# A minibinder for a CGNR zinc finger protein

The target is a zinc finger CGNR domain-containing protein from Actinomycetes, possibly a single domain of it. Its binding site combines a partly nonpolar helix with neighboring strands and polar loops.

Target sequence: MPAGFPDFRLGNVLATSFTATLTERCGDAVERVPTPQRLVDWLAVSGLAVDSCTTGQLDLARELREAIHAAATAAALQEALPASAVQVINDRSAQGQASAVLTPEGQRRWRVSCVEDALGVIAADAISIIAGERDGKMALCASPTCRAAFFDTSQSRTRKWCDMNTCGNRQKKARFLANQRKNPAQA

Starting binder, 87 residues: SYSRDERFMYHLSILEKRLDGIIFDAENADEDDYNDIIQTFDQLIQILENFIKYYKDNPKYVKALKKLLDRAKREKKKLEEKIKAAQ

Predicted starting complex, target first:
């Protein structure tokens, strides 16, 4: 049993769930896919199951992850996209040979055969949110140790946290502890 | 790698933990975040439906997946009702 690995951070969008396999990037970074098998597990629970992953394929996945993070960060800041990140994203999108399958329920399922196919799907998903094809706004987490790029689909487009349950909760805890020092009787 | 049963149970546990997190968010969110949370429910529901199709010939796995799917759908419906009541 693969106990002891950090939990996955699975959000509302495939591409940003993928970049969240590395979190706390501005603090004590947490690698959530440290082995090829962890990437296989992440792909499975993300709807992109594959049979195996080599260390070389894990390297490709992490390269794409960092390219998406850089491009999504630039998009959130309304800055020019880094050319090297765009090239990595486009290369992975072009290489993958995943097929879209329409289910009778009217939903899209992906048929993938290998890690590169799954990375192609993830790269295309990243393109769709960065290019503005989806209803939402690319944003950066307000947590100073996190700064993850995420896709804000809230009604106001003013969501502050990439993950309300973790980064948002940490901010509430920090405010509580600061107030406790000022007002110990309320502790 | 670990056995097929061990892999299935591990993946199921990941999806269950994910659902628990979404439910926590739904219970503690304000109205501004409801649409984000609905989309997260929808993504998980889609993954569960795909797993059920993938494992269609294994009734034990399908039963476990359907239990989790039904729970996800019930909790999503609760949030949808909160959205309607807020309108």
């Amino acid at each position: 049993m693969p106990a002891g690995f950090p939990d996955f951070r699975l959000g509302n969008v495939l591409a940003t769930s993928f970049t969240a396999t590395l979190t706390e990037r501005c603090g004590d970074a947490v690698e959530r896919v440290p082995t090829p098998q962890r990437l296989v597990d992440w792909l499975a629970v993300s709807g992109l199951a594959v049979d195996s992953c080599t260390t070389g394929q894990l390297d490709l996945a992490r390269e794409l992850r960092e390219a998406i993070h850089a491009a999504a960060t630039a998009a959130a800041l309304q800055e020019a996209l880094p050319a090297s990140a765009v090239q990595v994203i486009n290369d992975r999108s072009a290489q993958g040979q995943a097929s879209a399958v329409l289910t009778p329920e009217g939903q899209r399922r992906w048929r993938v055969s290998c890690v590169e196919d799954a990375l192609g799907v993830i790269a295309a998903d990243a393109i769709s949110i960065i290019a503005g094809e989806r209803d939402g706004k690319m944003a950066l987490c307000a947590s100073p140790t996190c700064r993850a790029a995420f896709f804000d689909t809230s009604q106001s487009r003013t969501r502050k946290w990439c993950d309300m349950n973790t980064c948002g909760n940490r901010q509430k805890k920090a405010r509580f502890l600061a107030n406790q020092r000022k007002n110990p009787a309320q502790a | 790698s670990y056995s097929r049963d061990e892999r299935f149970m591990y993946h199921l546990s990941i999806l269950e933990k994910r659902l628990d997190g979404i439910i926590f968010d739904a219970e503690n969110a304000d109205e501004d975040d409801y649409n984000d949370i609905i989309q997260t429910f929808d993504q998980l529901i889609q993954i569960l439906e795909n797993f059920i199709k993938y494992y269609k010939d294994n009734p034990k796995y399908v039963k476990a997946l359907k239990k989790l799917l039904d729970r996800a759908k019930r909790e999503k419906k609760k949030l949808e009702e909160k959205i309607k009541a807020a309108q």

All structures and binding changes here come from a computer model's assessment of predicted interfaces, and none is measured. Each trial alters the parent sequence, the best design so far.

## The binder's helices and adjoining loops

Q: Trial 1 combines E to K at position 6, L to A at 15 and K to R at 53. Binder E6 has no stable contact, L15 rests against target V45, and K53 pairs with target E105. What happens?

A: Predicted affinity falls sharply, and the binder shifts. Its A15 loses target V45, while R53 sits against the target's positive R109. Lost packing and charge repulsion may both contribute.

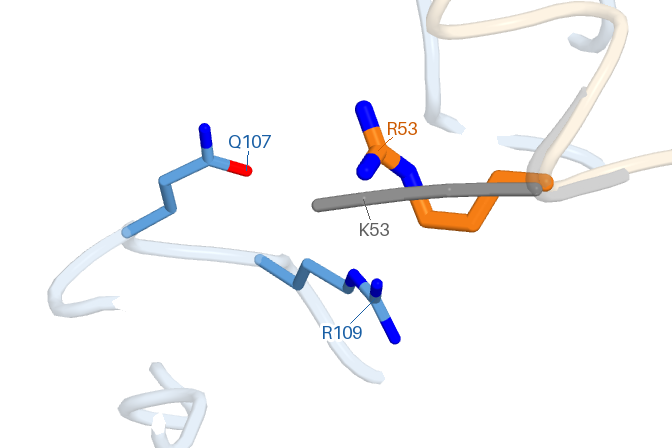
K to R at position 53 near target Q107 and R109, with the old binder overlaid on the new pose (old side chain gray, new orange, target blue). Only one of the repeated predictions is pictured each time, with dashes for its possible hydrogen bonds; the discussion ignores those that don't recur across predictions.

Q: Binder D33 grazes target S154, R159 and M164. How does trial 2, D to E at position 33, fare?

A: It ranks about the same, and the parent sequence stays. The longer side chain reaches target M164 and keeps its charge, apparently changing little that matters.

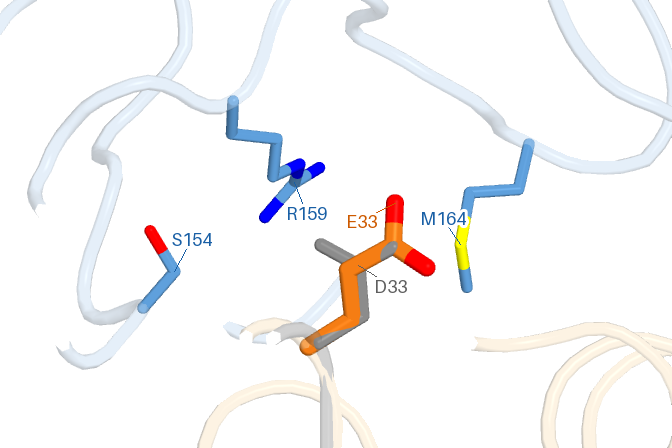
D to E at position 33, with target S154, R159 and M164.

Q: Trial 3 makes S to N at position 1, E to Q at 6 and A to D at 29. None of the old residues consistently touches the target. Does this matter?

A: The variant ranks far lower and cannot be placed reliably on the target. The contacts do not explain why.

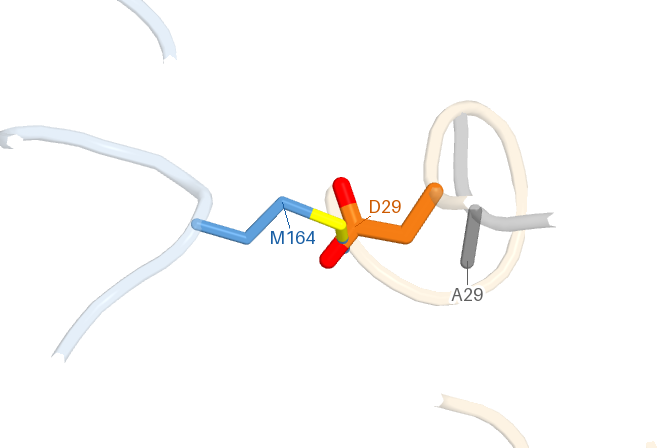
A to D at position 29, overlaid on the earlier pose, with target M164.

Q: Binder D25 lies against target M164, near the like-charged D163. What follows from trial 4, D to S at position 25?

A: The replacement is predicted to impair binding. Serine hydrogen-bonds to target N165, but binder D32 loses its backbone bond to target Q155. The negative charge may be useful despite its acidic neighbor.

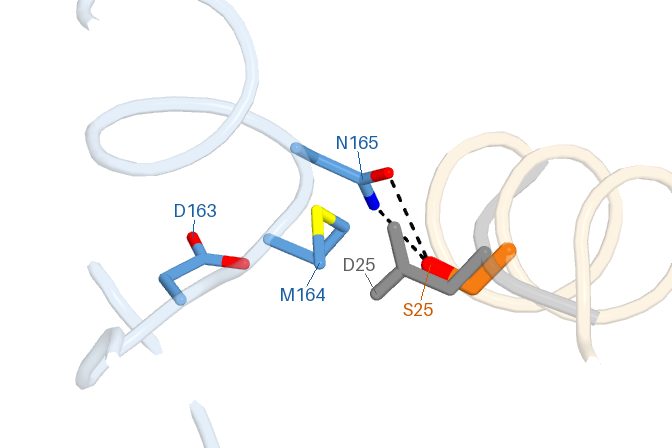
D to S at position 25, with target D163, M164 and N165.

## The target's D41 helix and T153 loop

Q: Trial 5 combines Y to R at position 10, D to I at 32 and Q to I at 46. Binder Y10 contacts target P2, R38 and D41, D32 hydrogen-bonds to target Q155 and S156, and Q46 to the target's R108 backbone. How does it rank?

A: It ranks lower, with a shifted pose. Arginine forms a salt bridge with target D41, but neither isoleucine holds a contact. The lost hydrogen bonds probably outweigh the new pair.

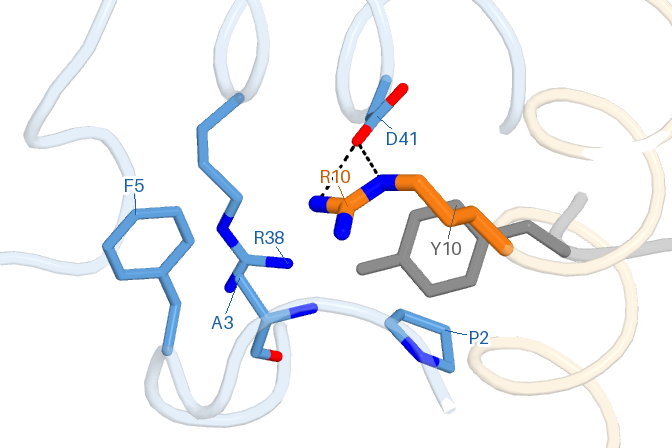
Y to R at position 10, with target P2, R38 and D41.

Q: Trial 6 makes S to T at position 1, E to R at 6 and I to L at 14. Of these, only I14 has steady contacts, with target F8 and V45. What is the effect?

A: The design is predicted to bind far worse. Leucine keeps both partners, yet the binder moves and loses contacts with target D41, R108 and R109. Altered branching or the charge reversal could be responsible.

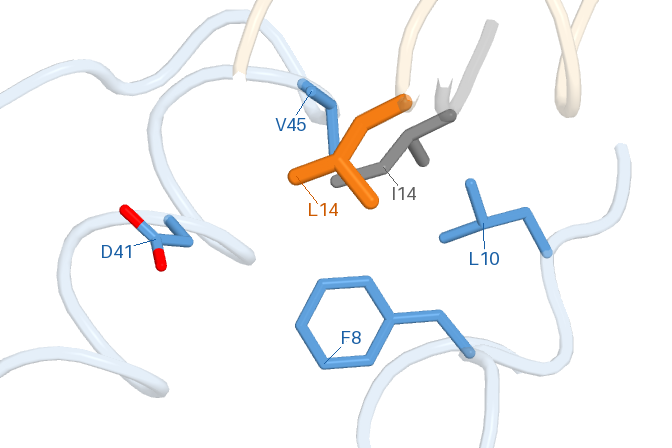
I to L at position 14, with target F8 and V45.

Q: Trial 7 brings L to I at position 15, D to R at 36 and I to M at 47. Binder L15 and I47 touch target V45, and I47 also target S46. Binder D36 bonds to target T153, S154 and R159. What results?

A: Predicted affinity falls steeply as the pose changes. Methionine meets target L10 and V45, but binder I15 loses contact. Arginine gives up the hydrogen bonds and turns a salt bridge with target R159 into likely repulsion, though its share of the loss is unknown.

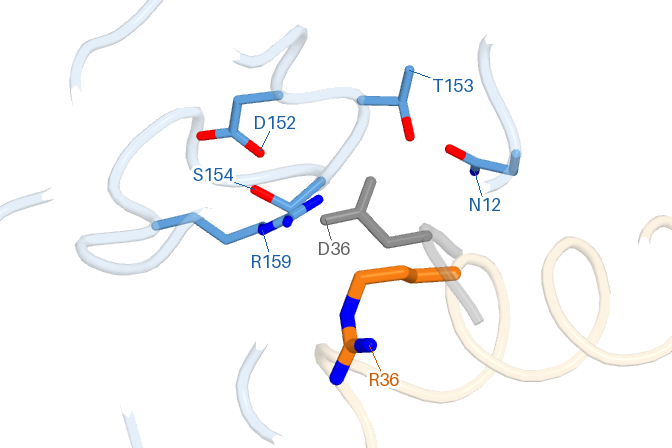
D to R at position 36, with target T153, S154 and R159.

Q: Trial 8 combines R to E at position 7, D to N at 32 and I to L at 37. Binder R7 brushes target Q37, D32 holds target Q155 and S156, and I37 has no regular partner. Which way does binding move?

A: It is predicted to worsen. Binder E7 hydrogen-bonds to target Q37 but approaches the acidic D41, N32 only skims the loop, and L37 stays unengaged. Repulsion and lost loop bonds are both plausible causes.

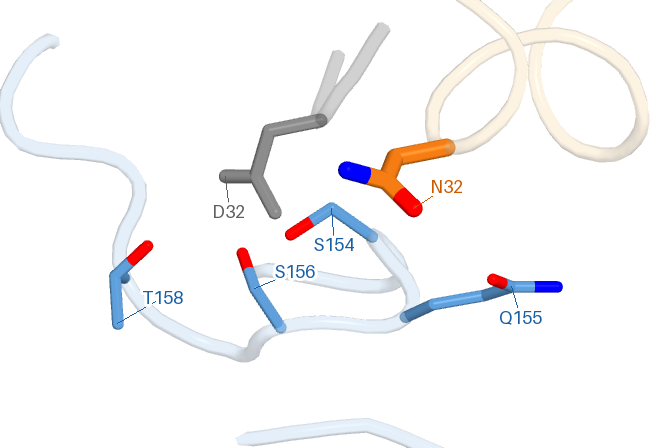
D to N at position 32, with target S154, Q155 and S156.

## Around target A44 and D7

Q: Binder F51 leans on target A44. What does trial 9, F to L at position 51, do?

A: It is predicted to bind far better and becomes the parent sequence. Leucine only lightly touches target A44 and A49, while binder I47 gains target G47 and R7 settles against target Q37, although some contacts with target D41 go. A smaller side chain may let the helices seat better.

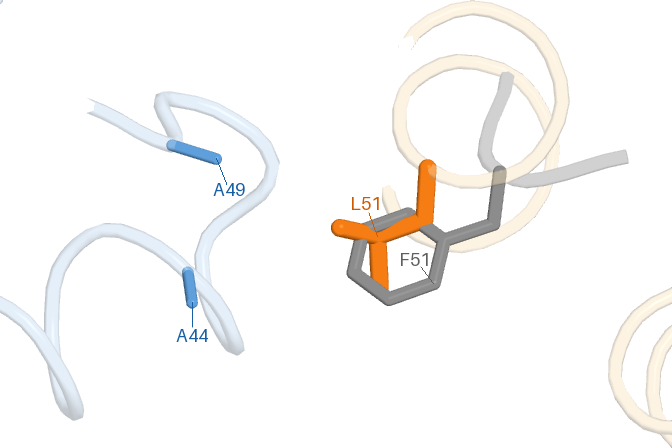
F to L at position 51, with target A44 and A49.

Q: Binder K17 forms a salt bridge with target D7. What about trial 10, K to A at position 17?

A: It ranks far lower, and no dependable pose emerges. Alanine cannot pair with an acid, which suggests that this bridge helps anchor the binder.

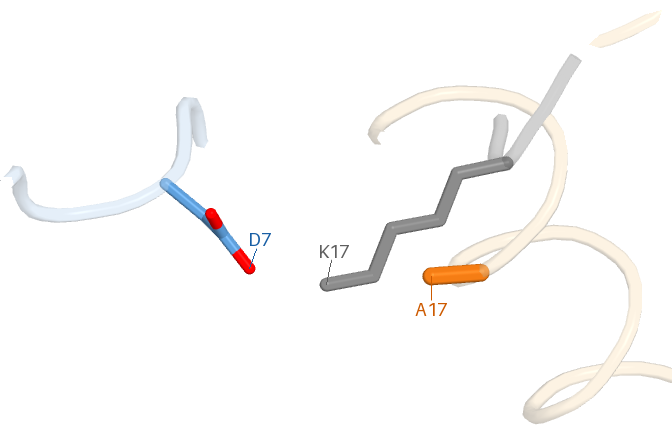
K to A at position 17, with target D7.

Q: Trial 11 makes H to L at position 11, N to Q at 35 and Q to D at 39. Binder H11 hydrogen-bonds to target D41 and touches A44 and V45. Binder Q39 and, faintly, N35 meet target T153. How does the variant compare?

A: The replacements are predicted to impair binding greatly. The pose shifts, leucine keeps only target V45, and the other two lose contact. Leucine's inability to hydrogen-bond may be part of the reason.

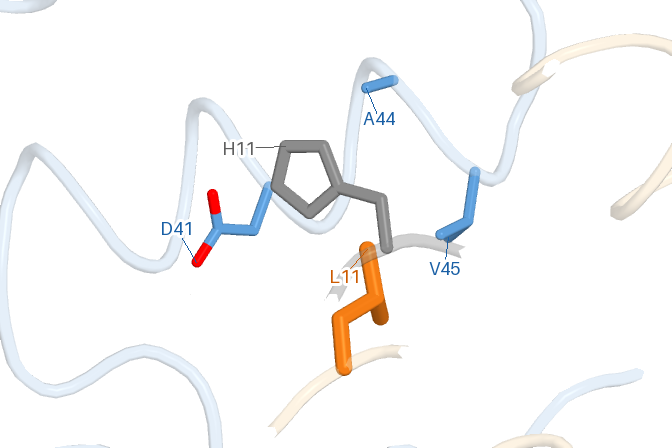
H to L at position 11, with target D41, A44 and V45.

## The target's M164 loop

Q: Binder D25 now just grazes target M164 and N165. What comes of trial 12, D to Y at position 25?

A: Predicted affinity drops a long way. The ring lies against target M164, while binder D36 loses contacts with target T153 and S154. As with serine, removing the acid may unsettle the hold on that loop, and bulk could add to this.

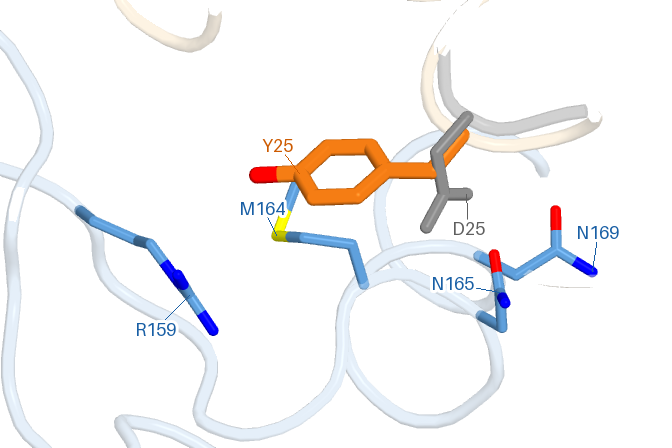
D to Y at position 25, with target R159, M164 and N165.

Q: Trial 13 combines E to R at position 6, D to N at 25 and Y to M at 54. Binder E6 lacks a partner, D25 skims the target's M164 loop, and Y54 touches target A49 and hydrogen-bonds to D51. What is predicted?

A: The design ranks much lower. Arginine brushes target M1, asparagine gains a bond to target N165, and methionine keeps target A49 but loses D51. The missing hydroxyl or either lost acid could account for it.

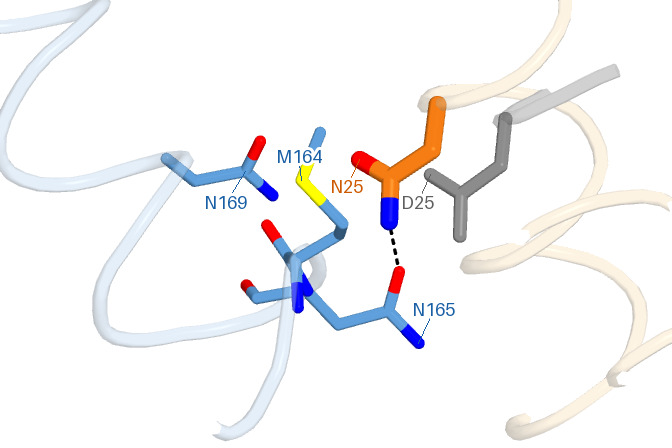
D to N at position 25, with target M164, N165 and N169.

## Along the binder's second helix

Q: Trial 14 makes Y to M at position 2, Q to A at 39 and Q to M at 43. Binder Y2 contacts target M1 and P2, Q39 target T153, and Q43 target N12. How does it fare?

A: Predicted affinity rises, and all three replacements enter the parent sequence. Binder M2 keeps target P2, A39 grazes target N12, and M43 nestles against target L10, V13 and L14. That nonpolar packing may help, though it is not tested alone.

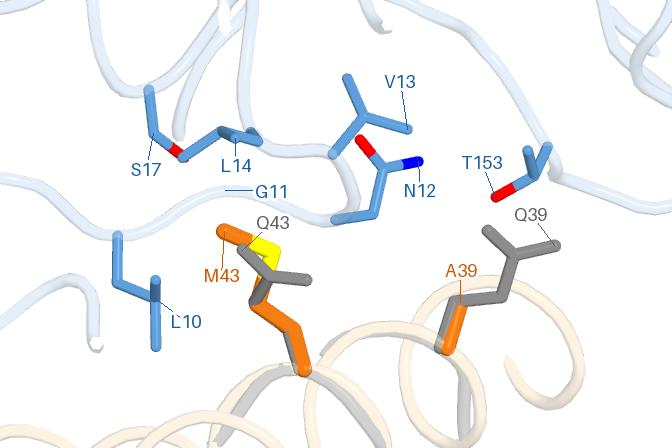
Q to M at position 43 and Q to A at 39, with target L10, N12, V13, L14 and T153.

Q: Trial 15 combines D to E at position 33, I to V at 47 and K to D at 53. Binder D33 brushes target S154, I47 covers target V45, S46 and G47, and K53 lies against target R109. What happens?

A: The set is predicted to improve binding and is kept. Valine retains the same partners, while binder E33 and D53 form salt bridges with target R170 and R111, respectively. Binder M43 loses target L10 and V13. Better charge matching is a likely reason, although E33 alone makes no clear difference in trial 2.

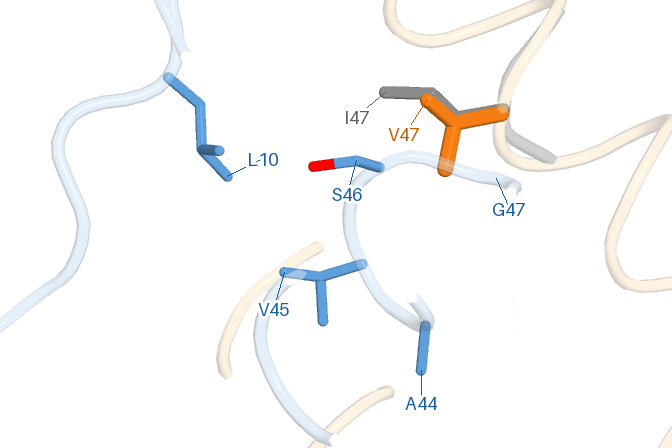
I to V at position 47, with target V45, S46 and G47.

## The whole interface

The best design comes from trial 15 and ranks far above the start. It carries M2, E33, A39, M43, V47, L51 and D53.

Final sequence: SMSRDERFMYHLSILEKRLDGIIFDAENADEDEYNDIIATFDMLIQVLENLIDYYKDNPKYVKALKKLLDRAKREKKKLEEKIKAAQ

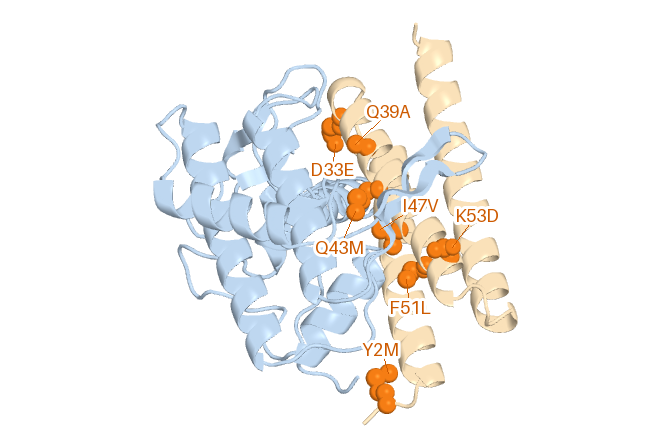
The final complex, with the target pale blue, the binder pale orange and side chains that differ from the start as orange spheres.

The predictions favor moderately sized nonpolar side chains at binder positions 14, 15, 47 and 51, around target A44 and V45. Leucine over phenylalanine at 51 is the clearest single gain. Methionine at 43, against target L14, has support only in combination.

Around this patch, they favor matched polar partners: binder K17 for target D7, H11 for target D41, Y10 for target R38, and Y54 for target D51. Binder D32 and D36 hold the target's T153 loop, while acids at 25, 33 and 53 meet target R170 and R111.

The predictions argue against removing binder K17 or D25. With less certainty, because the replacements come in groups, they also disfavor shrinking binder L15, changing binder E6, or placing arginine beside target R109 or R159.